Researcher: The target is TsaE, a tRNA threonylcarbamoyladenosine biosynthesis protein from Nautiliaceae: MRIEVNSLEDLNKVTECIKKSGKNIVILSGTLGSGKTTLVKEFVKNEGLNDTVTSPTFAIQNIYADTVYHYDLYNKGSGEFLALGMLEELEKDGWHFLEWGEGLEEVLKTYGLDYLKIKITIDGNKRVYECLN

The starting binder is an antibody Fv, numbered sequentially along each chain: VH: EVQLVESGGGLVQPGGSLRLSCAASGFTFSSYGMNWVRQAPGKGLEWVGQIFKNKKDDTTHYAESVKGRFTISRDDSKNSLYLQMNSLKTEDTAVYYCARTQIKMSLNIEYWGQGTTVTVSS VL: DIVMTQTPLSLSVTPGQPASISCKSSQSIPPEYAKAAINWVLQKPGQSPQRLIYELSKRASGVPDRFSGSGSGTDFTLKISRVEAEDVGVYYCMQGLLTATFGQGTKLEIK

Predicted starting complex, target first:
């Protein structure tokens, strides 16, 4: 499913795709500044949570109200994530958002962890979100 | 202290079956991945397979050399790991080690048992 | 499956001298995965295997700092800065990302 996002109303179509997928692990793929963290912010807001959402670029994990788990693999990468045993964290109930998580796809499949991939591309002034169920 | 004690090794003829056990103690058994690794006489180490509990069920993976013939299982209530070996071949002759990973979802082995010897010979 | 090829398969070292063991993977291990995937195991004579180096370069508990691991891509190295008599045994590299595979082993002996 492809969604052109020009507004918060358009971005809510993406959060609804996530909720309808039946999957609670979400890989966010896209370049720096493409809107990965913004999607997480909107999702947290839509769940009625007031937490301040920032990408955990150096902390590896942020947790919002024990219901949304947020990861950024940009700096530490998939190897550090695996070495720290963070795959077990993905089994916790709640929503898991992995920014820069495409390097984990084969590992997630191997360990039986179902996931949804959201691919974000920039097309001129527009952001295009692909909800790849 | 972590302890892994294998048992059930012995002499068996080609085509036969054997069941190995590993008694674990000193840790929360269900929180870790468990592995079987074997070593043929005078040879190097060969991974046989792993088992771990994910959210849904026990998940197993096997080396190609044993797929379809070997089955790994665990009983968390008895802190025990098992290896059922069927259709045994002479090349399955080895010392079999029980091994625990560093964390549940990893192949990074931290602890090894003492091994139990399986001899497949006519 | 990824094949791990060790060289040399045997080496004999005068006590106090350095030793180096090479391990080459049949496929490049992405740099970000090497920390999770690459381990070294020591089997001393008559003993079970024991963890030596894990997460590419971390020493297991009780392993002296004369042991170090490094590498990237296809090329991984275990170094012993000063070999001692207690270091005799067979050294295995291992990759453990999706499946586990061991190198053939390198037998270290004292001259």
């Amino acid at each position: 499913m492809r969604i052109e996002v020009n507004s918060l109303e358009d971005l809510n179509k993406v959060t609804e795709c996530i909720k309808k997928s039946g999957k609670n692990i979400v890989i966010l793929s896209g370049t720096l500044g493409s809107g990965k963290t913004t999607l997480v912010k909107e999702f947290v807001k839509n769940e009625g949570l007031n937490d301040t959402v920032t990408s955990p670029t150096f902390a590896i994990q942020n947790i919002y109200a024990d219901t949304v788990y947020h990861y950024d693999l940009y700096n530490k990468g998939s190897g550090e994530f695996l070495a720290l045993g963070m795959l077990e964290e993905l089994e916790k109930d709640g929503w898991h958002f992995l920014e820069w998580g495409e390097g984990l796809e084969e590992v997630l499949k191997t360990y039986g962890l179902d996931y949804l991939k959201i691919k974000i591309t920039i097309d001129g002034n527009k952001r295009v979100y692909e909800c790849l169920n | 202290e972590v302890q892994l004690v294998e048992s059930g090794g012995g002499l068996v003829q080609p085509g036969g079956s054997l069941r190995l056990s590993c008694a674990a103690s000193g840790f929360t058994f269900s929180s870790y991945g468990m592995n079987w690794v074997r070593q043929a006489p005078g040879k190097g180490l060969e991974w046989v397979g792993q088992i771990f509990k994910n959210k849904k069920d026990d998940t197993t993976h096997y080396a190609e050399s044993v797929k379809g013939r070997f089955t790994i299982s665990r009983d968390d209530s008895k802190n025990s790991l098992y290896l059922q070996m069927n259709s045994l071949k002479t090349e399955d002759t080895a010392v079999y080690y029980c091994a625990r990973t560093q964390i549940k979802m990893s192949l990074n082995i931290e602890y090894w048992g003492q091994g139990t010897t399986v001899t497949v010979s006519s | 499956d990824i094949v791990m090829t060790q060289t040399p398969l045997s080496l004999s070292v005068t006590p106090g001298q350095p030793a180096s063991i090479s391990c080459k993977s049949s496929q490049s291990i992405p740099p970000e995965y090497a920390k999770a995937a690459i381990n070294w195991v020591l089997q001393k004579p008559g003993q079970s295997p024991q963890r030596l180096i894990y997460e590419l370069s971390k020493r297991a508990s009780g392993v002296p700092d004369r042991f170090s691991g490094s590498g990237s891509g296809t090329d991984f190295t275990l170094k012993i800065s000063r070999v001692e008599a207690e270091d005799v045994g067979v050294y295995y590299c291992m990759q453990g990302l999706l499946t586990a595979t061991f190198g053939q082993g390198t037998k270290l002996e004292i001259k």

How does it sit?

Modeller: In VH, Met105 of CDR-H3 rests against target Leu87, Glu91 and Tyr111, Lys104 forms a salt bridge with that glutamate, and CDR-H2 meets the same patch. In VL, CDR-L1 lies along the target helix beginning at Ser78, while CDR-L3 meets target Glu106 and Val107. All structures and outcomes here are computed, with no experimental confirmation.

Researcher: Does binding rise after VH methionine 105 to tryptophan and VL tyrosine 33 to histidine?

Modeller: No, it is predicted to fall. The mutant cannot be placed reliably. Tryptophan may crowd the methionine's site, or histidine may fail to replace the tyrosine's packing and hydrogen bond to target Gly103's backbone.

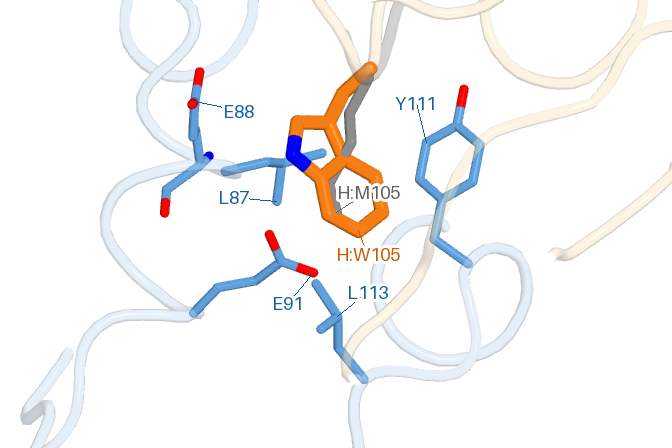
VH methionine 105 to tryptophan, old side chain gray and new orange, with target Leu87, Glu91 and Tyr111 among the blue residues. Here and below, any dashes link polar atoms that lie close in one sampled model; the description keeps to bonds found in a majority of the models.

Researcher: How does VL lysine 35 to tyrosine with leucine 98 to phenylalanine compare with the parent?

Modeller: Its predicted affinity falls short. No dependable structure emerges, but tyrosine cannot keep the lysine's salt bridge to target Glu80, a plausible cost.

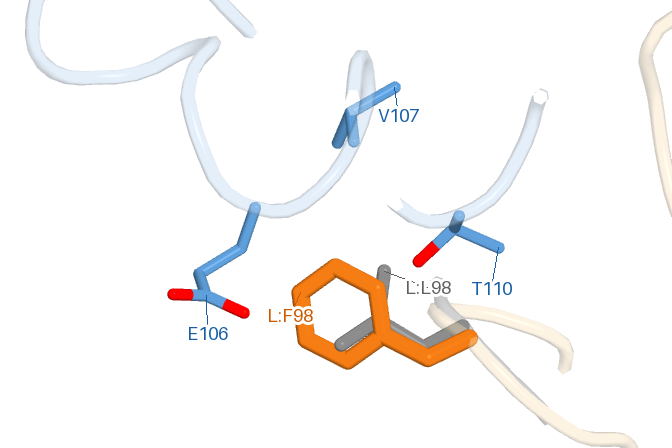
VL leucine 98 to phenylalanine, with target Glu106, Val107 and Thr110.

Researcher: Do VH glutamine 50 to arginine and VL leucine 97 to isoleucine affect binding at all?

Modeller: Yes, they weaken it in the prediction. Both original residues only graze the target, around Tyr111, and the mutant's placement is uncertain, so contacts do not explain the loss.

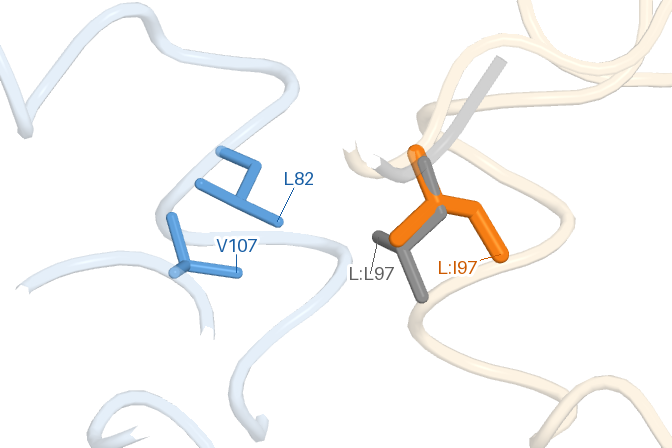
VL leucine 97 to isoleucine, with target Leu82 and Val107.

Researcher: Does binding survive VH asparagine 54 to glutamate and lysine 55 to asparagine?

Modeller: Yes, predicted binding is about intact, and the parent stays. Neither new CDR-H2 residue holds a steady contact, so the lysine's packing and backbone hydrogen bond to target Glu91 disappear. A new bond from VH Lys104's backbone to target Glu88 may compensate.

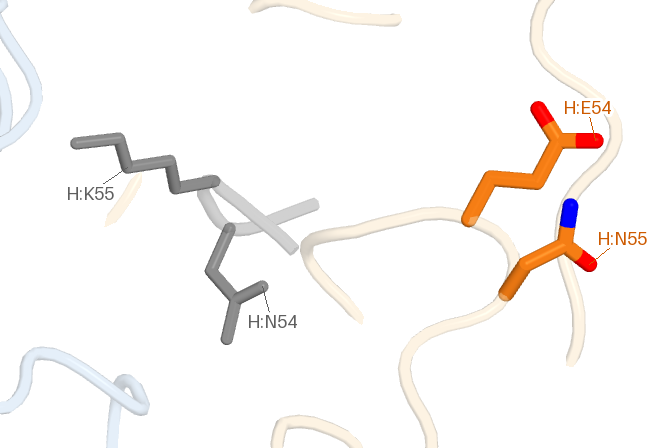
VH asparagine 54 to glutamate and lysine 55 to asparagine, with the old binder laid onto the new pose.

Researcher: What would you expect from VH asparagine 54 to tyrosine, with VL glutamate 55 to tryptophan and leucine 98 to phenylalanine?

Modeller: Expect weaker binding. In the parent, the glutamate lies against target Ala83 and the leucine against target Glu106 and Val107. The added rings may be too bulky, but there is no trustworthy pose to show it.

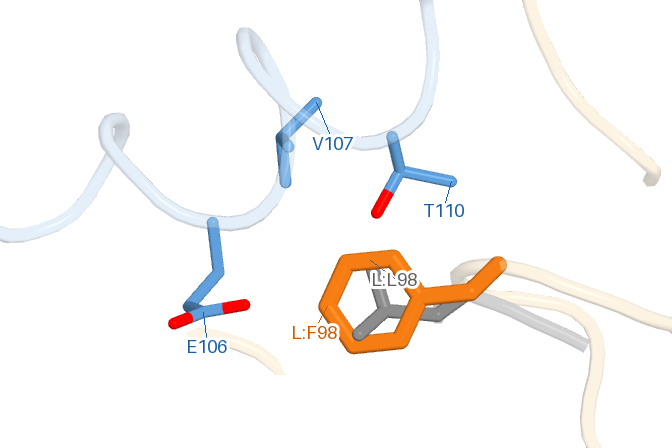
VL leucine 98 to phenylalanine, beside target Glu106, Val107 and Thr110.

Researcher: Following VH methionine 105 to phenylalanine and VL leucine 98 to tyrosine, how does the binder compare?

Modeller: It is predicted to bind far better, and becomes the parent. VH Phe105 keeps the methionine's partners and adds target Glu88 and Leu113, while VL Tyr98 meets the same residues as leucine. That suggests the rigid phenyl ring fills a partly hydrophobic site more fully, though neither mutation is isolated.

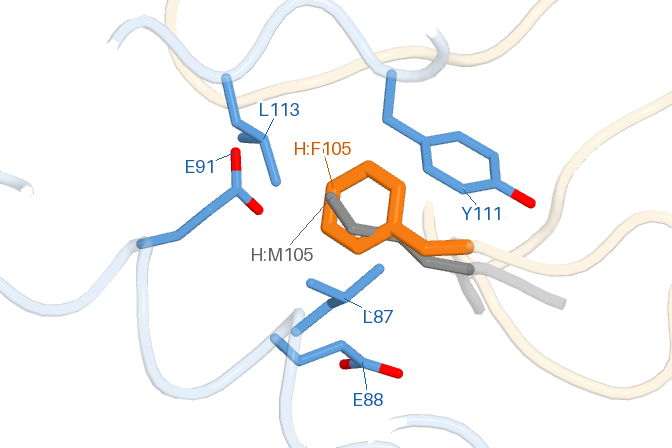
VH methionine 105 to phenylalanine, with target Leu87, Glu88, Glu91, Tyr111 and Leu113.

Researcher: Does binding rise after VH threonine 59 to tyrosine and phenylalanine 105 to tryptophan, plus VL tyrosine 98 to phenylalanine?

Modeller: No, predicted binding falls sharply. The parent's threonine and phenylalanine both touch target Tyr111, so enlarging them may overcrowd it. Neither mutant carrying VH Trp105 has a reliable pose, though both carry other mutations.

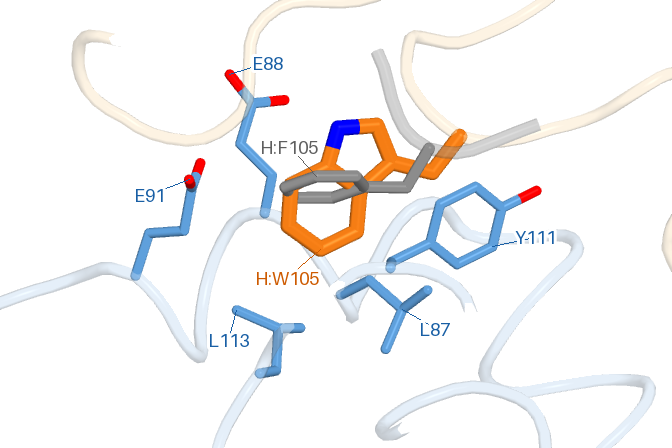
VH phenylalanine 105 to tryptophan, with target Leu87, Tyr111 and Leu113.

Researcher: How does VH phenylalanine 52 to asparagine with VL glutamate 32 to aspartate measure up?

Modeller: It outperforms the parent in predicted affinity and replaces it. VH Asn52 still leans on target Tyr111. VL residue 32 trades a backbone-to-backbone hydrogen bond with target Gly79 for a bond to target Ser78's backbone; a short carboxylate may suit the exposed amides at a helix's start. The gain comes despite VH His61 losing its hydrogen bond to target Thr110.

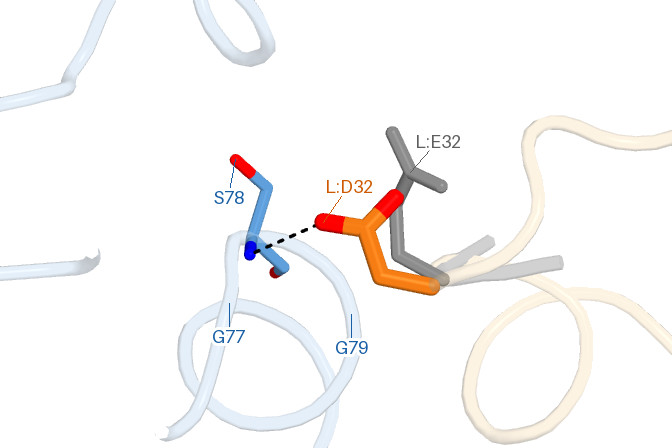
VL glutamate 32 to aspartate, with target Gly77, Ser78 and Gly79.

Researcher: Do VH threonine 59 to valine and leucine 107 to tyrosine do anything?

Modeller: Not really, they are predicted to be neutral and are not kept. Valine, shaped like threonine, preserves the contact with target Tyr111. Tyrosine settles against target Thr110 and Tyr111, which leucine hardly approaches, and VH His61 regains its hydrogen bond. More contacts need not mean a better design.

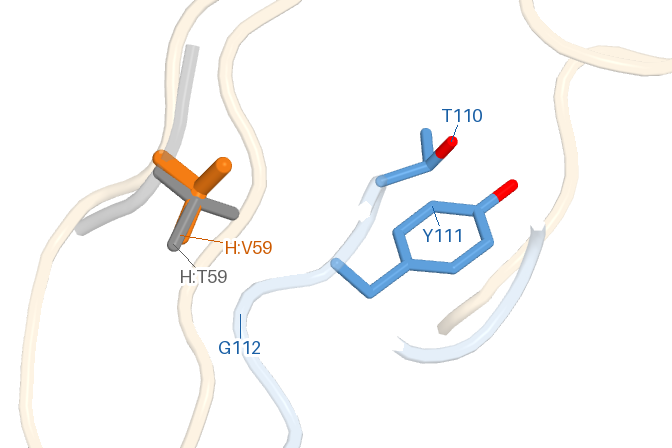
VH threonine 59 to valine, with target Thr110, Tyr111 and Gly112.

Researcher: Does binding survive VH lysine 53 to methionine and VL tyrosine 98 to histidine intact?

Modeller: No, modelled binding weakens. VH residue 53 still skims target Glu91, and histidine keeps the tyrosine's partners, so the contacts leave this unexplained.

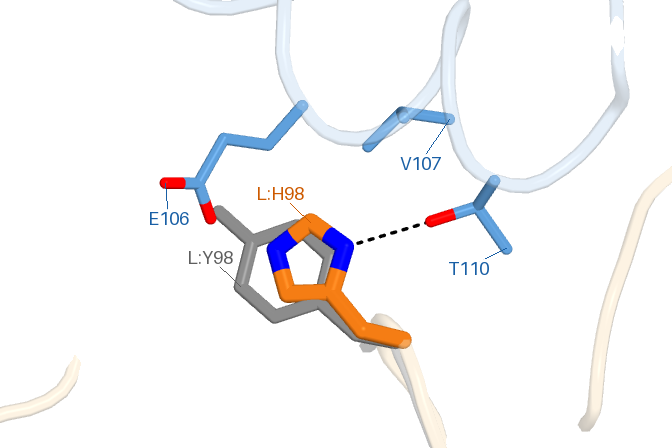
VL tyrosine 98 to histidine, with target Glu106, Val107 and Thr110.

Researcher: What would you expect from VH asparagine 52 to valine, with VL alanine 36 to valine and tyrosine 98 to leucine?

Modeller: Expect stronger binding; this becomes the parent. VL Val36 meets target Leu82 and Ala83, whereas alanine touches target Gly79, so it may cover the helix's nonpolar face better. VH Val52 stays against target Tyr111, and the restored VL Leu98 against target Glu106 and Val107. Any of the three could contribute.

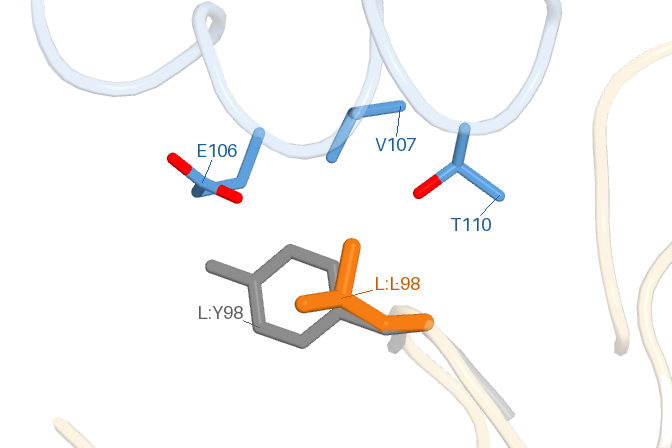
VL tyrosine 98 to leucine, with target Glu106, Val107 and Thr110.

Researcher: Following VH asparagine 54 to leucine and leucine 107 to tyrosine, how does the mutant compare?

Modeller: It is predicted to bind worse. In this parent, VH Asn54 hydrogen-bonds to the backbone of target Tyr111 and Gly112, which leucine's side chain cannot do. VH Lys55 also loses its hold on target Glu91, and VH Lys56 its salt bridge to target Asp114, suggesting a loosened loop. The new tyrosine only brushes the target.

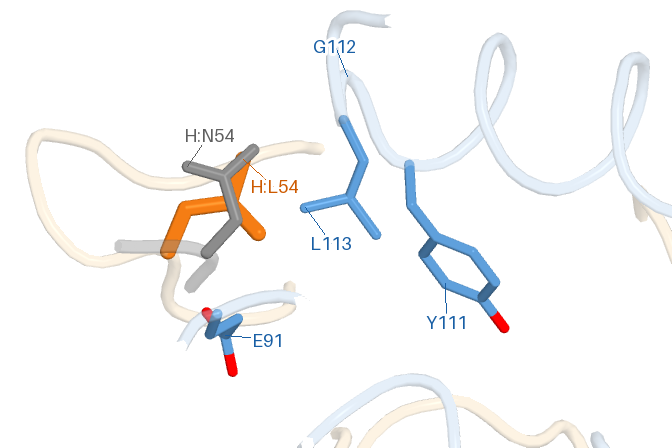
VH asparagine 54 to leucine, with target Glu91, Tyr111, Gly112 and Leu113.

Researcher: Does binding rise after VH asparagine 54 to serine and leucine 107 to histidine, plus VL leucine 97 to isoleucine?

Modeller: No, computed binding drops steeply. Serine, perhaps too short, loses the asparagine's hydrogen bonds, and isoleucine gives up the leucine's contact with target Val107. Histidine gains a hydrogen bond to target Tyr111, apparently too little to compensate.

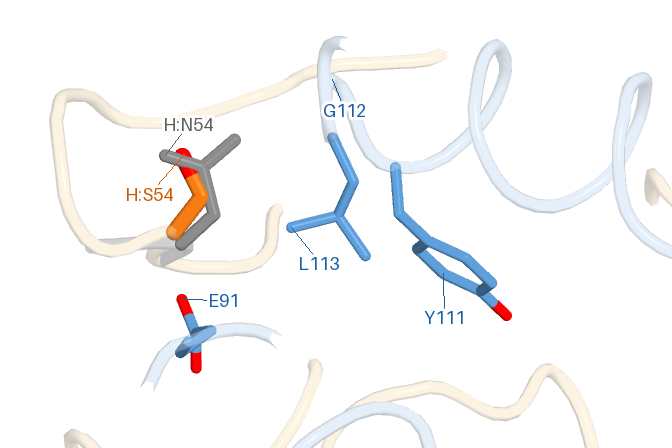
VH asparagine 54 to serine, with target Glu91, Tyr111 and Gly112.

Researcher: How does VH phenylalanine 105 to leucine, with VL lysine 35 to glutamate and valine 36 to leucine, compare in affinity?

Modeller: It is predicted to fall far short of the parent. With no credible pose, the reasons are inference: glutamate replaces a salt bridge with a like charge near target Glu80, VH Leu105 may underfill the ring's site, and VL Leu36 may crowd the helix.

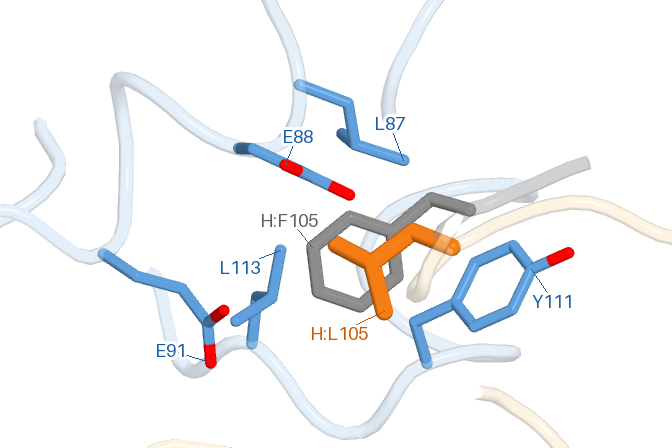
VH phenylalanine 105 to leucine, with target Leu87, Tyr111 and Leu113.

Researcher: Do VH valine 52 to methionine and asparagine 54 to isoleucine, plus VL aspartate 32 to histidine, change binding?

Modeller: Yes, they greatly weaken predicted binding. Methionine and isoleucine both touch target Tyr111, but the asparagine's hydrogen bonds vanish, as do the aspartate's to the backbone of target Ser78 and Gly79. VH Lys55 also lets go of target Glu91 and Asp93. Packing seems a poor substitute for these polar links.

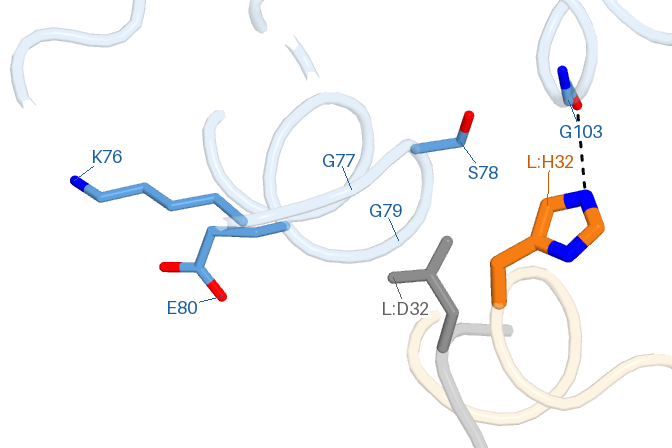
VL aspartate 32 to histidine, with target Gly77, Ser78 and Gly79.

Researcher: Which design is best overall?

Modeller: The one with VH Val52 and Phe105 and VL Asp32 and Val36, predicted to bind far better than the start: VH: EVQLVESGGGLVQPGGSLRLSCAASGFTFSSYGMNWVRQAPGKGLEWVGQIVKNKKDDTTHYAESVKGRFTISRDDSKNSLYLQMNSLKTEDTAVYYCARTQIKFSLNIEYWGQGTTVTVSS VL: DIVMTQTPLSLSVTPGQPASISCKSSQSIPPDYAKVAINWVLQKPGQSPQRLIYELSKRASGVPDRFSGSGSGTDFTLKISRVEAEDVGVYYCMQGLLTATFGQGTKLEIK

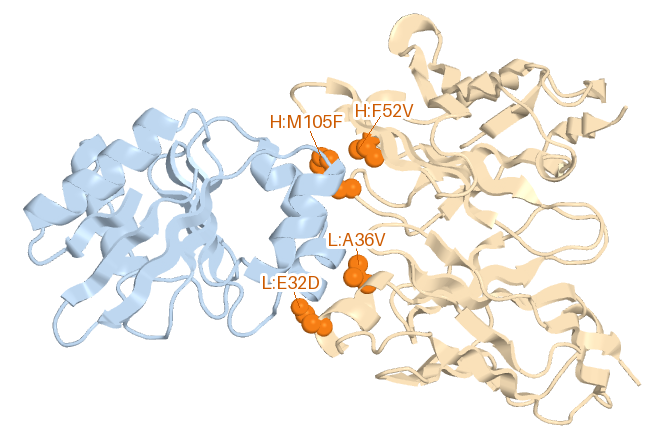
The final complex, target pale blue and binder pale orange, with side chains that differ from the start as orange spheres.

Researcher: What does this target want from a binder?

Modeller: The mutations come in groups, so individual preferences are inferred. In VH, the predictions favor phenylalanine at 105 against target Leu87, Tyr111 and Leu113, asparagine at 54 to bond with the target backbone, and lysines at 55, 56 and 104 facing target Asp93, Asp114 and Glu91.

In VL, they favor Asp32 and Tyr33 for bonds to the target backbone, Lys35 opposite target Glu80, a compact nonpolar Val36, and leucines at 97 and 98 against target Val107.

They disfavor mutants that put tryptophan or leucine at VH 105, remove the positive charge at VL 35, or replace VH Asn54 once its hydrogen bonds have formed.